Mutating an antibody Fv against a Dabb family protein

The target was a Dabb family protein from Eubacteriales, possibly a single domain of it: MIRHIVAWAHQKGFSAEENQHNAQKVKETLEALKGQIEGVVELEVLIDPLDTSDKSVMLISLFASQAALAAYQVHPAHLEAAGFVKSVMEERICLDFDLG

The starting binder was an antibody Fv, made of heavy and light variable domains: VH: QVQLQESGPGLVKPSETLSLTCAVSGHSISSDHFWGWIRQPPGRGLEWIGSIYSGGRAFTNPSLKSRATISVDTSKNQFSLKLNSVTAADTAVYYCARSAASILQWDYWGQGTLVTVSS VL: DIQLTQSPSFLSASVGDRVTIICRASQGVREFFAWYQQKPGKAPKLLIYAALLLQSGVPSRFSGSGSGTEFTLTISSLQPEDFATYYCQQSESNVDTFGQGTKVEIK

Structure prediction before any mutation:
Amino acid sequence: MIRHIVAWAHQKGFSAEENQHNAQKVKETLEALKGQIEGVVELEVLIDPLDTSDKSVMLISLFASQAALAAYQVHPAHLEAAGFVKSVMEERICLDFDLG
Amino acid sequence: QVQLQESGPGLVKPSETLSLTCAVSGHSISSDHFWGWIRQPPGRGLEWIGSIYSGGRAFTNPSLKSRATISVDTSKNQFSLKLNSVTAADTAVYYCARSAASILQWDYWGQGTLVTVSS
Amino acid sequence: DIQLTQSPSFLSASVGDRVTIICRASQGVREFFAWYQQKPGKAPKLLIYAALLLQSGVPSRFSGSGSGTEFTLTISSLQPEDFATYYCQQSESNVDTFGQGTKVEIK
Repeated sequence: MIRHIVAWAHQKGFSAEENQHNAQKVKETLEALKGQIEGVVELEVLIDPLDTSDKSVMLISLFASQAALAAYQVHPAHLEAAGFVKSVMEERICLDFDLG
Repeated sequence: QVQLQESGPGLVKPSETLSLTCAVSGHSISSDHFWGWIRQPPGRGLEWIGSIYSGGRAFTNPSLKSRATISVDTSKNQFSLKLNSVTAADTAVYYCARSAASILQWDYWGQGTLVTVSS
Repeated sequence: DIQLTQSPSFLSASVGDRVTIICRASQGVREFFAWYQQKPGKAPKLLIYAALLLQSGVPSRFSGSGSGTEFTLTISSLQPEDFATYYCQQSESNVDTFGQGTKVEIK
């Protein structure tokens, strides 16, 4: 199984209220993909970071295989969700691990 | 079918503001898309000027040092570019373009309009 | 900013040739990578998006491959209408950038 973790910061120039709204929409949009895309075992978005967190929003997901992750990344539903995320987030990091 | 058409003055004097408008037909500018401006100096490559997400914020190329402003008029289904303090280096063909959310690349382009900066 | 460098800058080829154009990125790029074709006096035309997906209406002789910092556009059998300038582009960062272009000319 493949562990796929992605984290972002908020783009500069949004208010705290806008950041909260944007983060909620990111969570809703990305979590909906589990029901739309085969091979997604787990997908959760965390949006309420502690003050010690370097990033503000995190996707934590699990895929059946590397092939499932690759198919997910180019799936039309994911590309549409990624477009919204790109419009409100920045400083993306990605961690992919094979859990064997 | 989505169509984009640039309009504006073809000649602008140095130090003045270049203003262009892109009229969008066949699609609502309020949908989840990026709308952008790309330019090409004669005989040169493509340079992204900036883009605006539907109902959201504009992003501009830092190389333009905040001279570029992109705005949307949803009532006219148009978006616009203003480029302040122009010089001869700003002479180019200016394209407006759309990036569909499911593609995230410039899939429709206007025909382009040449803007010459000359005294 | 993510810089894109194309090679070659110029390519002379015959109809029927296999043509390969390489684009190298200064940082990793994932799904937000594209190839465009531009003919003189015309707007660019999207060929490949998400690094490898063929845009609707584009002939199957065009293909994209690669990931990370190296991407390739291939024309399997060059046709007369394929003589044009080709650009790579990334939108992974908030600043879109284009390669400098590759002009494909008839031999």

The site comprised a helical stretch of the target from Gln73 to Ser87, the following strand from Met89 to Cys94, and a loop from Gln11 to Phe14. Below, binder residues carry the prefix H: (heavy) or L: (light) and are numbered sequentially along each chain, while target residues have no prefix. All structures were modelled, and whether a mutation strengthened, weakened or preserved binding was decided by computation, not measurement.

At the start, the heavy chain lay against the helical stretch and the loop, while the light chain reached Leu79, Ala82 and Lys86. Like charges sat close together where H:Asp32 approached Glu80 and where L:Arg30 approached Arg92.

The first mutant, L:Glu92 to Tyr in CDR-L3, had a far lower predicted affinity than the starting design. The glutamate had only grazed Lys86 and Arg92. The mutant could not be placed reliably on the target, so there were no new contacts to explain the loss.

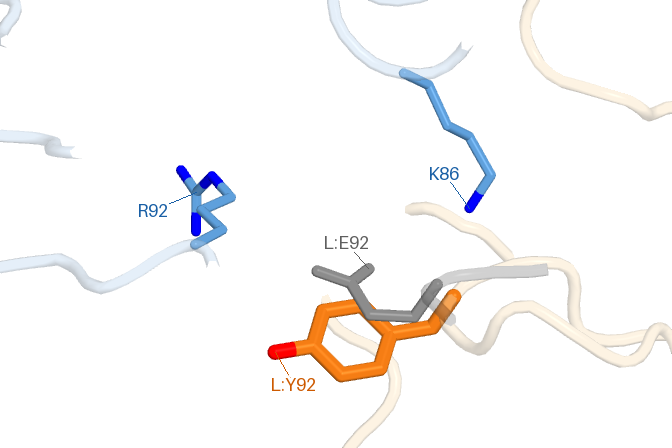
L:Glu92 to Tyr near Lys86 and Arg92, with the old side chain gray, the new one orange and target residues blue. Here and below, any dashes link polar atoms that lie close in one sampled model; the text counts only contacts that most of the models share.

With H:Tyr53 to Asn and L:Arg30 to Ser, the binder likely ranked alongside the starting design. In CDR-L1, serine replaced the like-charge pairing with a hydrogen bond to Arg92. In CDR-H2, however, asparagine lost the tyrosine's packing against Phe84 and Ser87. The two effects may have cancelled, and neither mutation was kept.

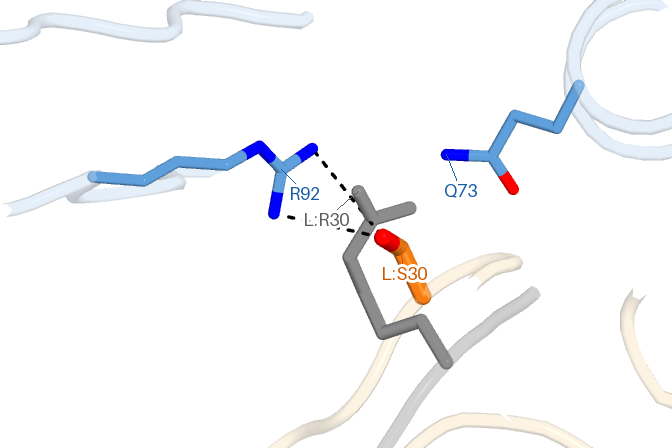
L:Arg30 to Ser, with Gln73 and Arg92 of the target.

The form carrying H:Phe34 to Val and L:Ser91 to Asp was predicted to grip the target about as tightly as the starting design. Aspartate retained the backbone hydrogen bond from position 91 to Lys86 and added a salt bridge with that lysine. Valine in CDR-H1 lost the phenylalanine's contact with Ser87. Better charge pairing had perhaps been offset by poorer packing, and the starting design stayed.

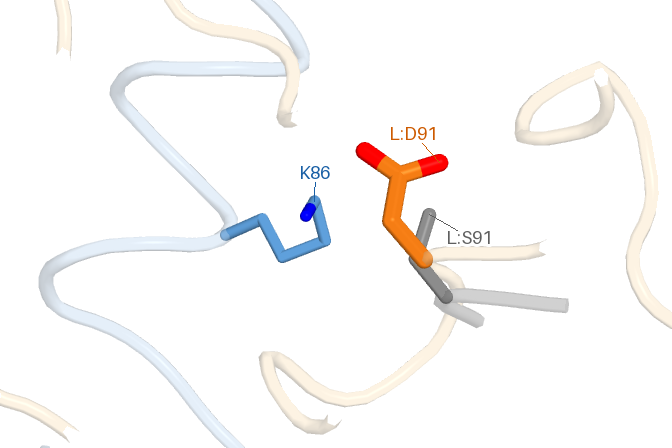
L:Ser91 to Asp beside Lys86.

Combining H:Phe34 to Leu with H:Arg57 to Ile gave a far lower predicted affinity. The phenylalanine had rested on Ser87, and the arginine in CDR-H2 had hydrogen-bonded to the backbone of Lys12 while lying against Phe14. No dependable bound arrangement emerged. An isoleucine side chain cannot form that hydrogen bond, which suggested a cause, but the two mutations were not separated.

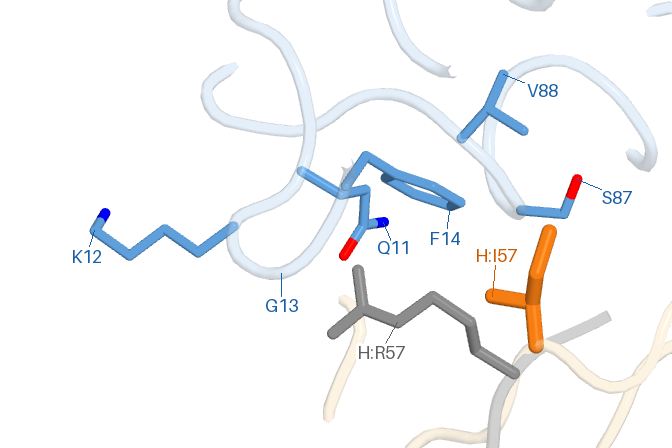
H:Arg57 to Ile, with the target's Gln11 to Phe14 loop, Ser87 and Val88.

With L:Ser93 to Asn, the binder likely ranked above the starting design. Serine had scarcely reached Lys86, whereas the longer asparagine hydrogen-bonded to the backbone of Arg92. An amide can both donate and accept hydrogen bonds, which probably suited it to the exposed strand. L:Glu31 also gained a salt bridge with Arg92, and H:Asp32 no longer sat close to Glu80. This became the best design so far.

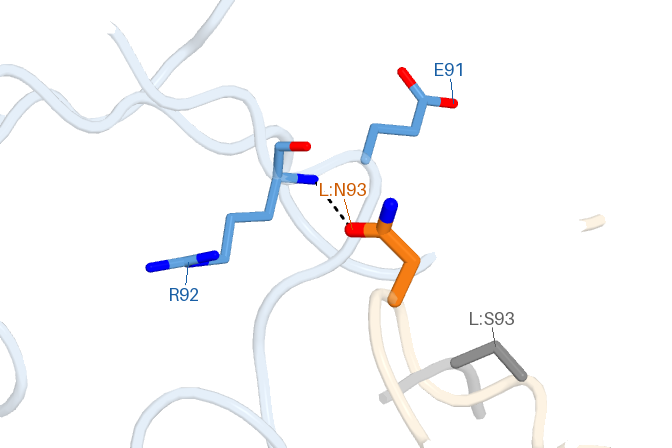
L:Ser93 to Asn next to Glu91 and Arg92.

The form that added H:Phe59 to His, L:Arg30 to His and L:Glu92 to Tyr was predicted to grip more tightly still, and all three were carried forward. H:His59 kept the ring packing against Gln11 and added a hydrogen bond to it. L:His30 stayed against Cys94 without the like-charge pairing with Arg92. L:Tyr92 lay against Arg92 and hydrogen-bonded to its backbone, although the L:Glu31 salt bridge was lost. No single mutation could be credited. The same tyrosine had fared very poorly in the starting design, so its effect apparently depended on the residues around it.

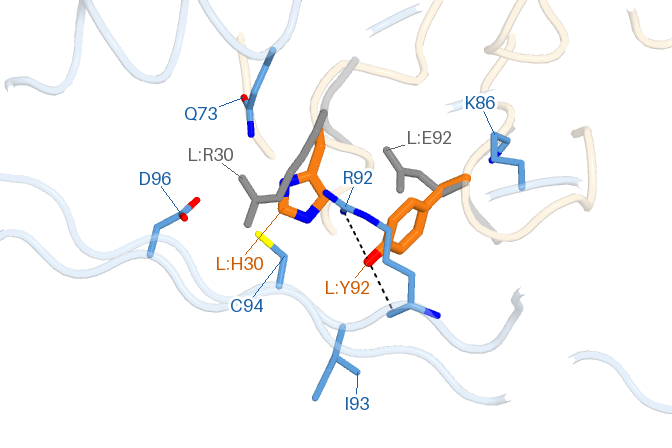
L:Arg30 to His and L:Glu92 to Tyr, with Lys86, Arg92, Ile93 and Cys94 among the target residues.

The mutant with H:Ser102 to Asp and L:Tyr92 to Gly had a far lower predicted affinity than the best design so far. The CDR-H3 serine had hydrogen-bonded to the backbone of Leu79 and packed against Leu79 and Glu80, but aspartate lay against Gly83 instead. Glycine gave up the tyrosine's hold on Arg92. Either that loss or a negative charge introduced near Glu80 could have been responsible.

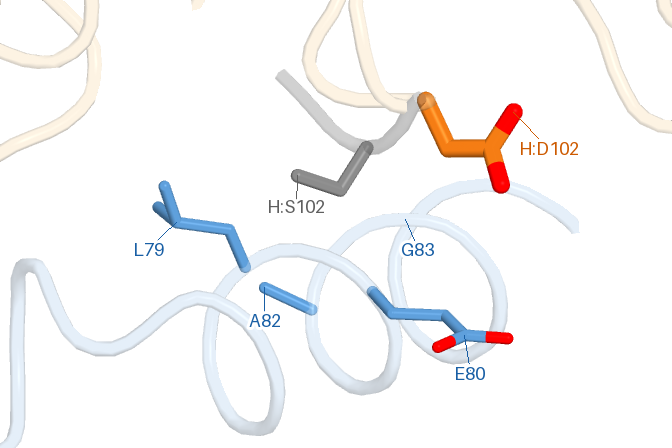
H:Ser102 to Asp, with Leu79, Glu80, Ala82 and Gly83.

With H:Ala101 to Pro, the binder likely ranked above the best design so far, and the proline was kept. Alanine had by then only brushed Gly83, and proline made similarly light contact with Leu79, Glu80 and Gly83. Nearby, H:Leu104 moved from Lys86 onto Ala82 and Gly83, and H:Ser102 lost its hydrogen bond. Because proline restricts the backbone, the benefit may have come from shaping CDR-H3.

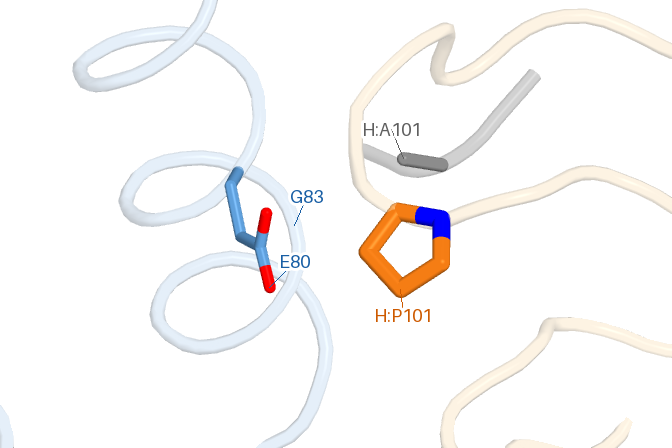
H:Ala101 to Pro near Glu80 and Gly83.

The L:Asn93 to Val form was predicted to grip less tightly than the best design so far. Asparagine had made a backbone hydrogen bond to Lys86 as well as its bond to the backbone of Arg92. Valine, branched and nonpolar, lost both and only grazed Lys86. This supported the view that the position favored a hydrogen-bonding side chain long enough to reach the strand.

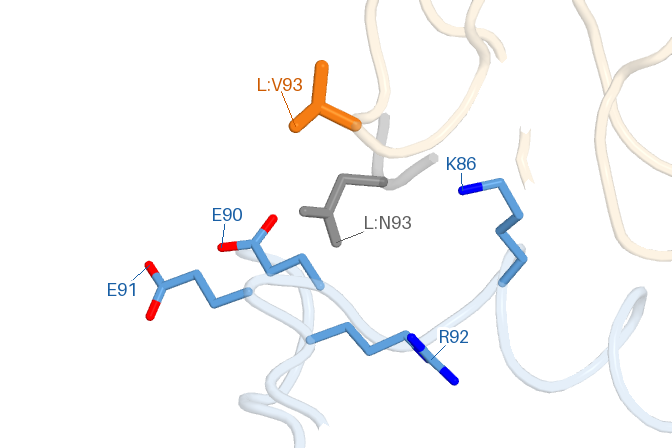
L:Asn93 to Val, with Lys86, Glu90, Glu91 and Arg92.

Mutant L:Tyr92 to Trp had a far lower predicted affinity than the best design so far. Tryptophan packed against Arg92 and Cys94 and made a backbone hydrogen bond to Lys86, but the tyrosine's bond to the Arg92 backbone disappeared. H:Leu104 also left Ala82 and Gly83. A larger ring was apparently no substitute for the tyrosine's particular fit.

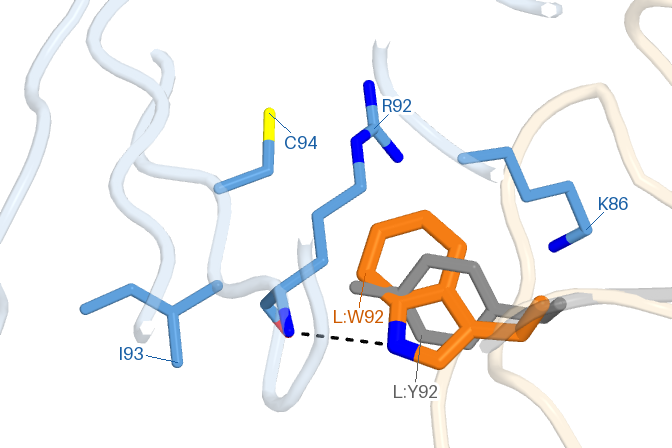
L:Tyr92 to Trp, with Lys86, Arg92, Ile93 and Cys94.

With H:Asp32 to Pro and H:Trp35 to Asp, both in CDR-H1, the binder likely ranked above the best design so far, and both were retained. Neither old residue had a persistent target contact at this stage, and of the new ones only proline touched the target, lightly, at Glu80. Elsewhere, H:Tyr53 gained packing on Phe84, H:Ile103 on Leu79 and L:Phe32 on Lys86, while H:Leu104 left Ala82 and Gly83. The effect was probably indirect, perhaps through the shape of the loop.

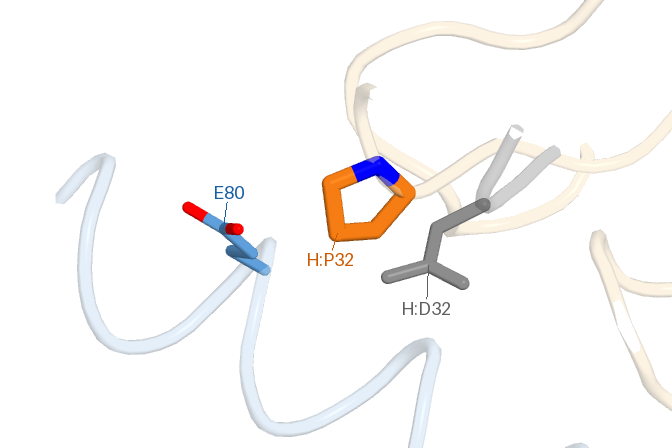
H:Asp32 to Pro near Glu80.

The form with L:Phe32 to Thr and L:Asn94 to Trp was predicted to grip far less tightly than the best design so far. The phenylalanine had spanned Ala82, Lys86 and Arg92, and the small threonine kept no lasting contact. Asparagine had hydrogen-bonded to the backbones of Lys86 and Met89. Tryptophan kept the former bond and packed against Lys86, but lost Met89. Both mutations therefore weakened plausible links between the helical stretch and the strand.

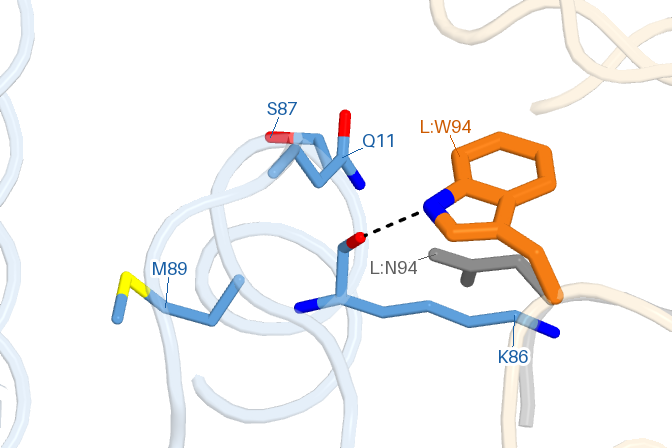
L:Asn94 to Trp, with Gln11, Lys86, Ser87 and Met89.

The mutant with H:Gly56 to Val and H:Asp107 to Val had a higher predicted affinity and became the best design so far. Neither position contacted the target consistently, before or after. CDR-H3 nevertheless shifted its contacts: H:Ser102 met Pro76, H:Leu104 returned to Ala82 and Gly83, and H:Ile103 left Leu79. These exchanges did not clearly explain the gain.

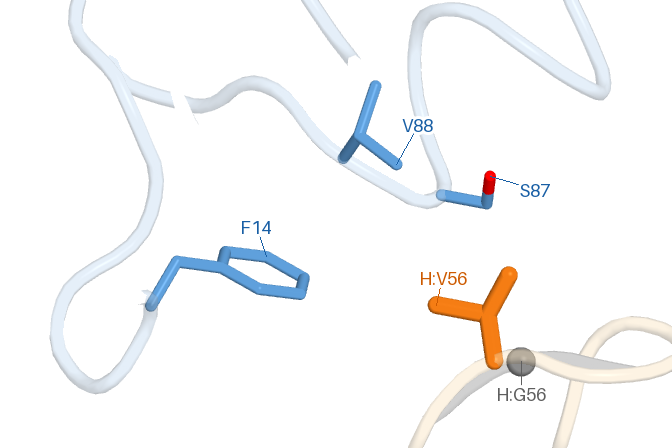
H:Gly56 to Val, with Phe14, Ser87 and Val88.

With H:Ser102 to Ile and H:Leu104 to Trp, the binder likely ranked below the best design so far. Isoleucine extended the serine's contact with Pro76 to Leu79 and Glu80. Tryptophan hydrogen-bonded to the backbone of Leu79 and packed against Leu79, Ala82 and Lys86, but lost the leucine's contact with Gly83. H:Phe34 and H:Tyr53 left Gly83 too. Glycine allows a close approach to a helix, and the added bulk may have held the heavy chain away from it.

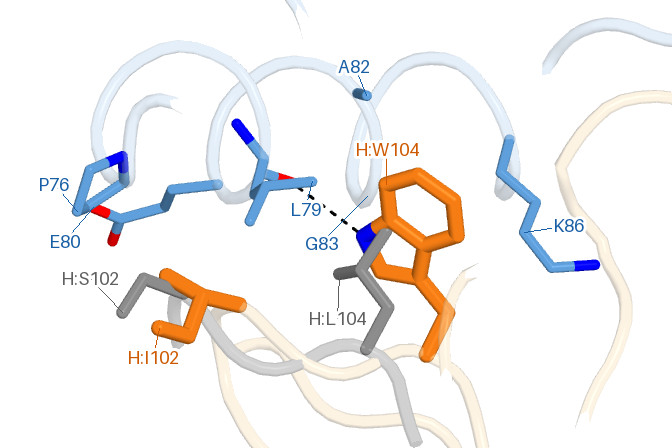
H:Ser102 to Ile and H:Leu104 to Trp, with Pro76, Leu79, Glu80, Ala82, Gly83 and Lys86.

The form with H:Ser31 to Asn and H:Val56 to Leu was predicted to grip about as tightly as the best design so far. Serine had only skimmed Glu80, and asparagine made no regular contact. Neither did valine or leucine at position 56. These peripheral positions seemed to tolerate modest changes, and the mutations were not kept.

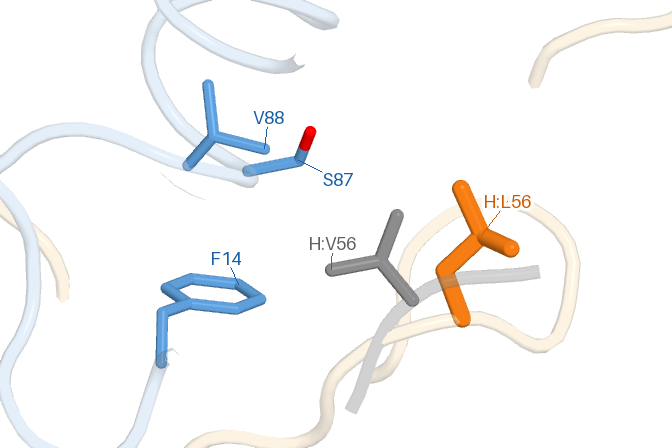
H:Val56 to Leu, with Phe14, Ser87 and Val88.

The mutant combining H:Phe34 to Gly, L:Ser91 to Leu and L:Asn94 to Tyr had a far lower predicted affinity than the best design so far. Glycine lost the phenylalanine's packing on Gly83 and Lys86. Leucine kept the backbone hydrogen bond to Lys86 and added packing there. Tyrosine lay against Gln11 and Glu90 but gave up the asparagine's bonds to the Lys86 and Met89 backbones. The new packing apparently did not make up for these losses, although the blame could not be divided.

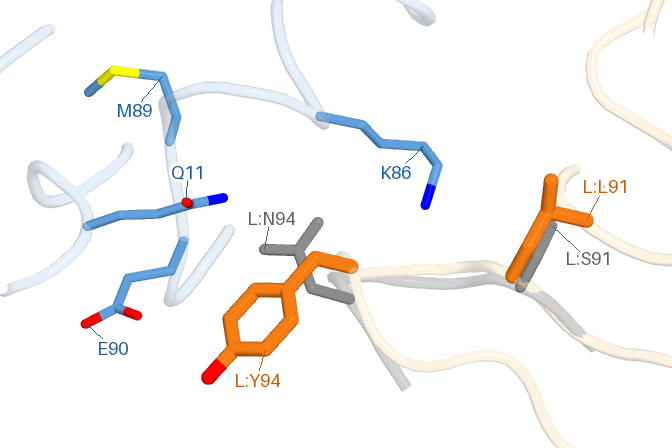
L:Ser91 to Leu and L:Asn94 to Tyr, with Gln11, Lys86, Met89 and Glu90.

The best design overall carried H:Pro32, H:Asp35, H:Val56, H:His59, H:Pro101, H:Val107, L:His30, L:Tyr92 and L:Asn93. It was predicted to bind far better than the starting design, with a confidently modelled interface: VH: QVQLQESGPGLVKPSETLSLTCAVSGHSISSPHFDGWIRQPPGRGLEWIGSIYSGVRAHTNPSLKSRATISVDTSKNQFSLKLNSVTAADTAVYYCARSAPSILQWVYWGQGTLVTVSS VL: DIQLTQSPSFLSASVGDRVTIICRASQGVHEFFAWYQQKPGKAPKLLIYAALLLQSGVPSRFSGSGSGTEFTLTISSLQPEDFATYYCQQSYNNVDTFGQGTKVEIK

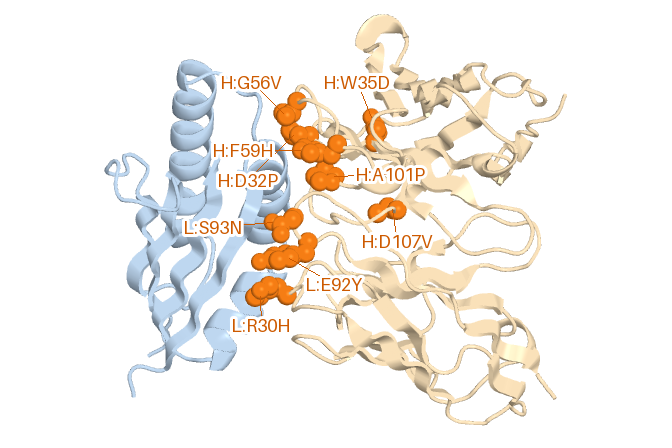
The final complex, with the target pale blue, the binder pale orange and side chains that differ from the start as orange spheres.

Against this target, the predictions favored hydrogen bonding around Lys86 and the adjoining strand. L:Ser91 and L:Asn93 bonded to Lys86 through their backbones, while L:Tyr92, L:Asn93 and L:Asn94 engaged the target backbone at Arg92, Lys86 and Met89. Asparagine at L:93 had the clearest support. Tyrosine suited L:92, but was favored only in company with other mutations, and histidine at L:30 covered Cys94 without a like-charge pairing with Arg92.

On the helical stretch, the predictions favored close packing: aromatic rings at H:34, H:53 and L:32, and a compact CDR-H3 with proline at H:101, serine at H:102 and leucine at H:104. L:Ala50 and L:Leu53 supplied nonpolar contact with Val74. At the loop, the preferred design used the polar H:Arg57 and H:His59 to bond with the Lys12 backbone and Gln11.

The changes to avoid, by these predictions, were tryptophan at L:92 and valine at L:93. Large rings at L:94, added bulk or negative charge at the tip of CDR-H3, removal of the ring at L:32, and loss of H:Arg57 also appeared unfavorable, though each was seen only in combination. Extra packing generally did not pay when it cost hydrogen bonds to the strand's backbone.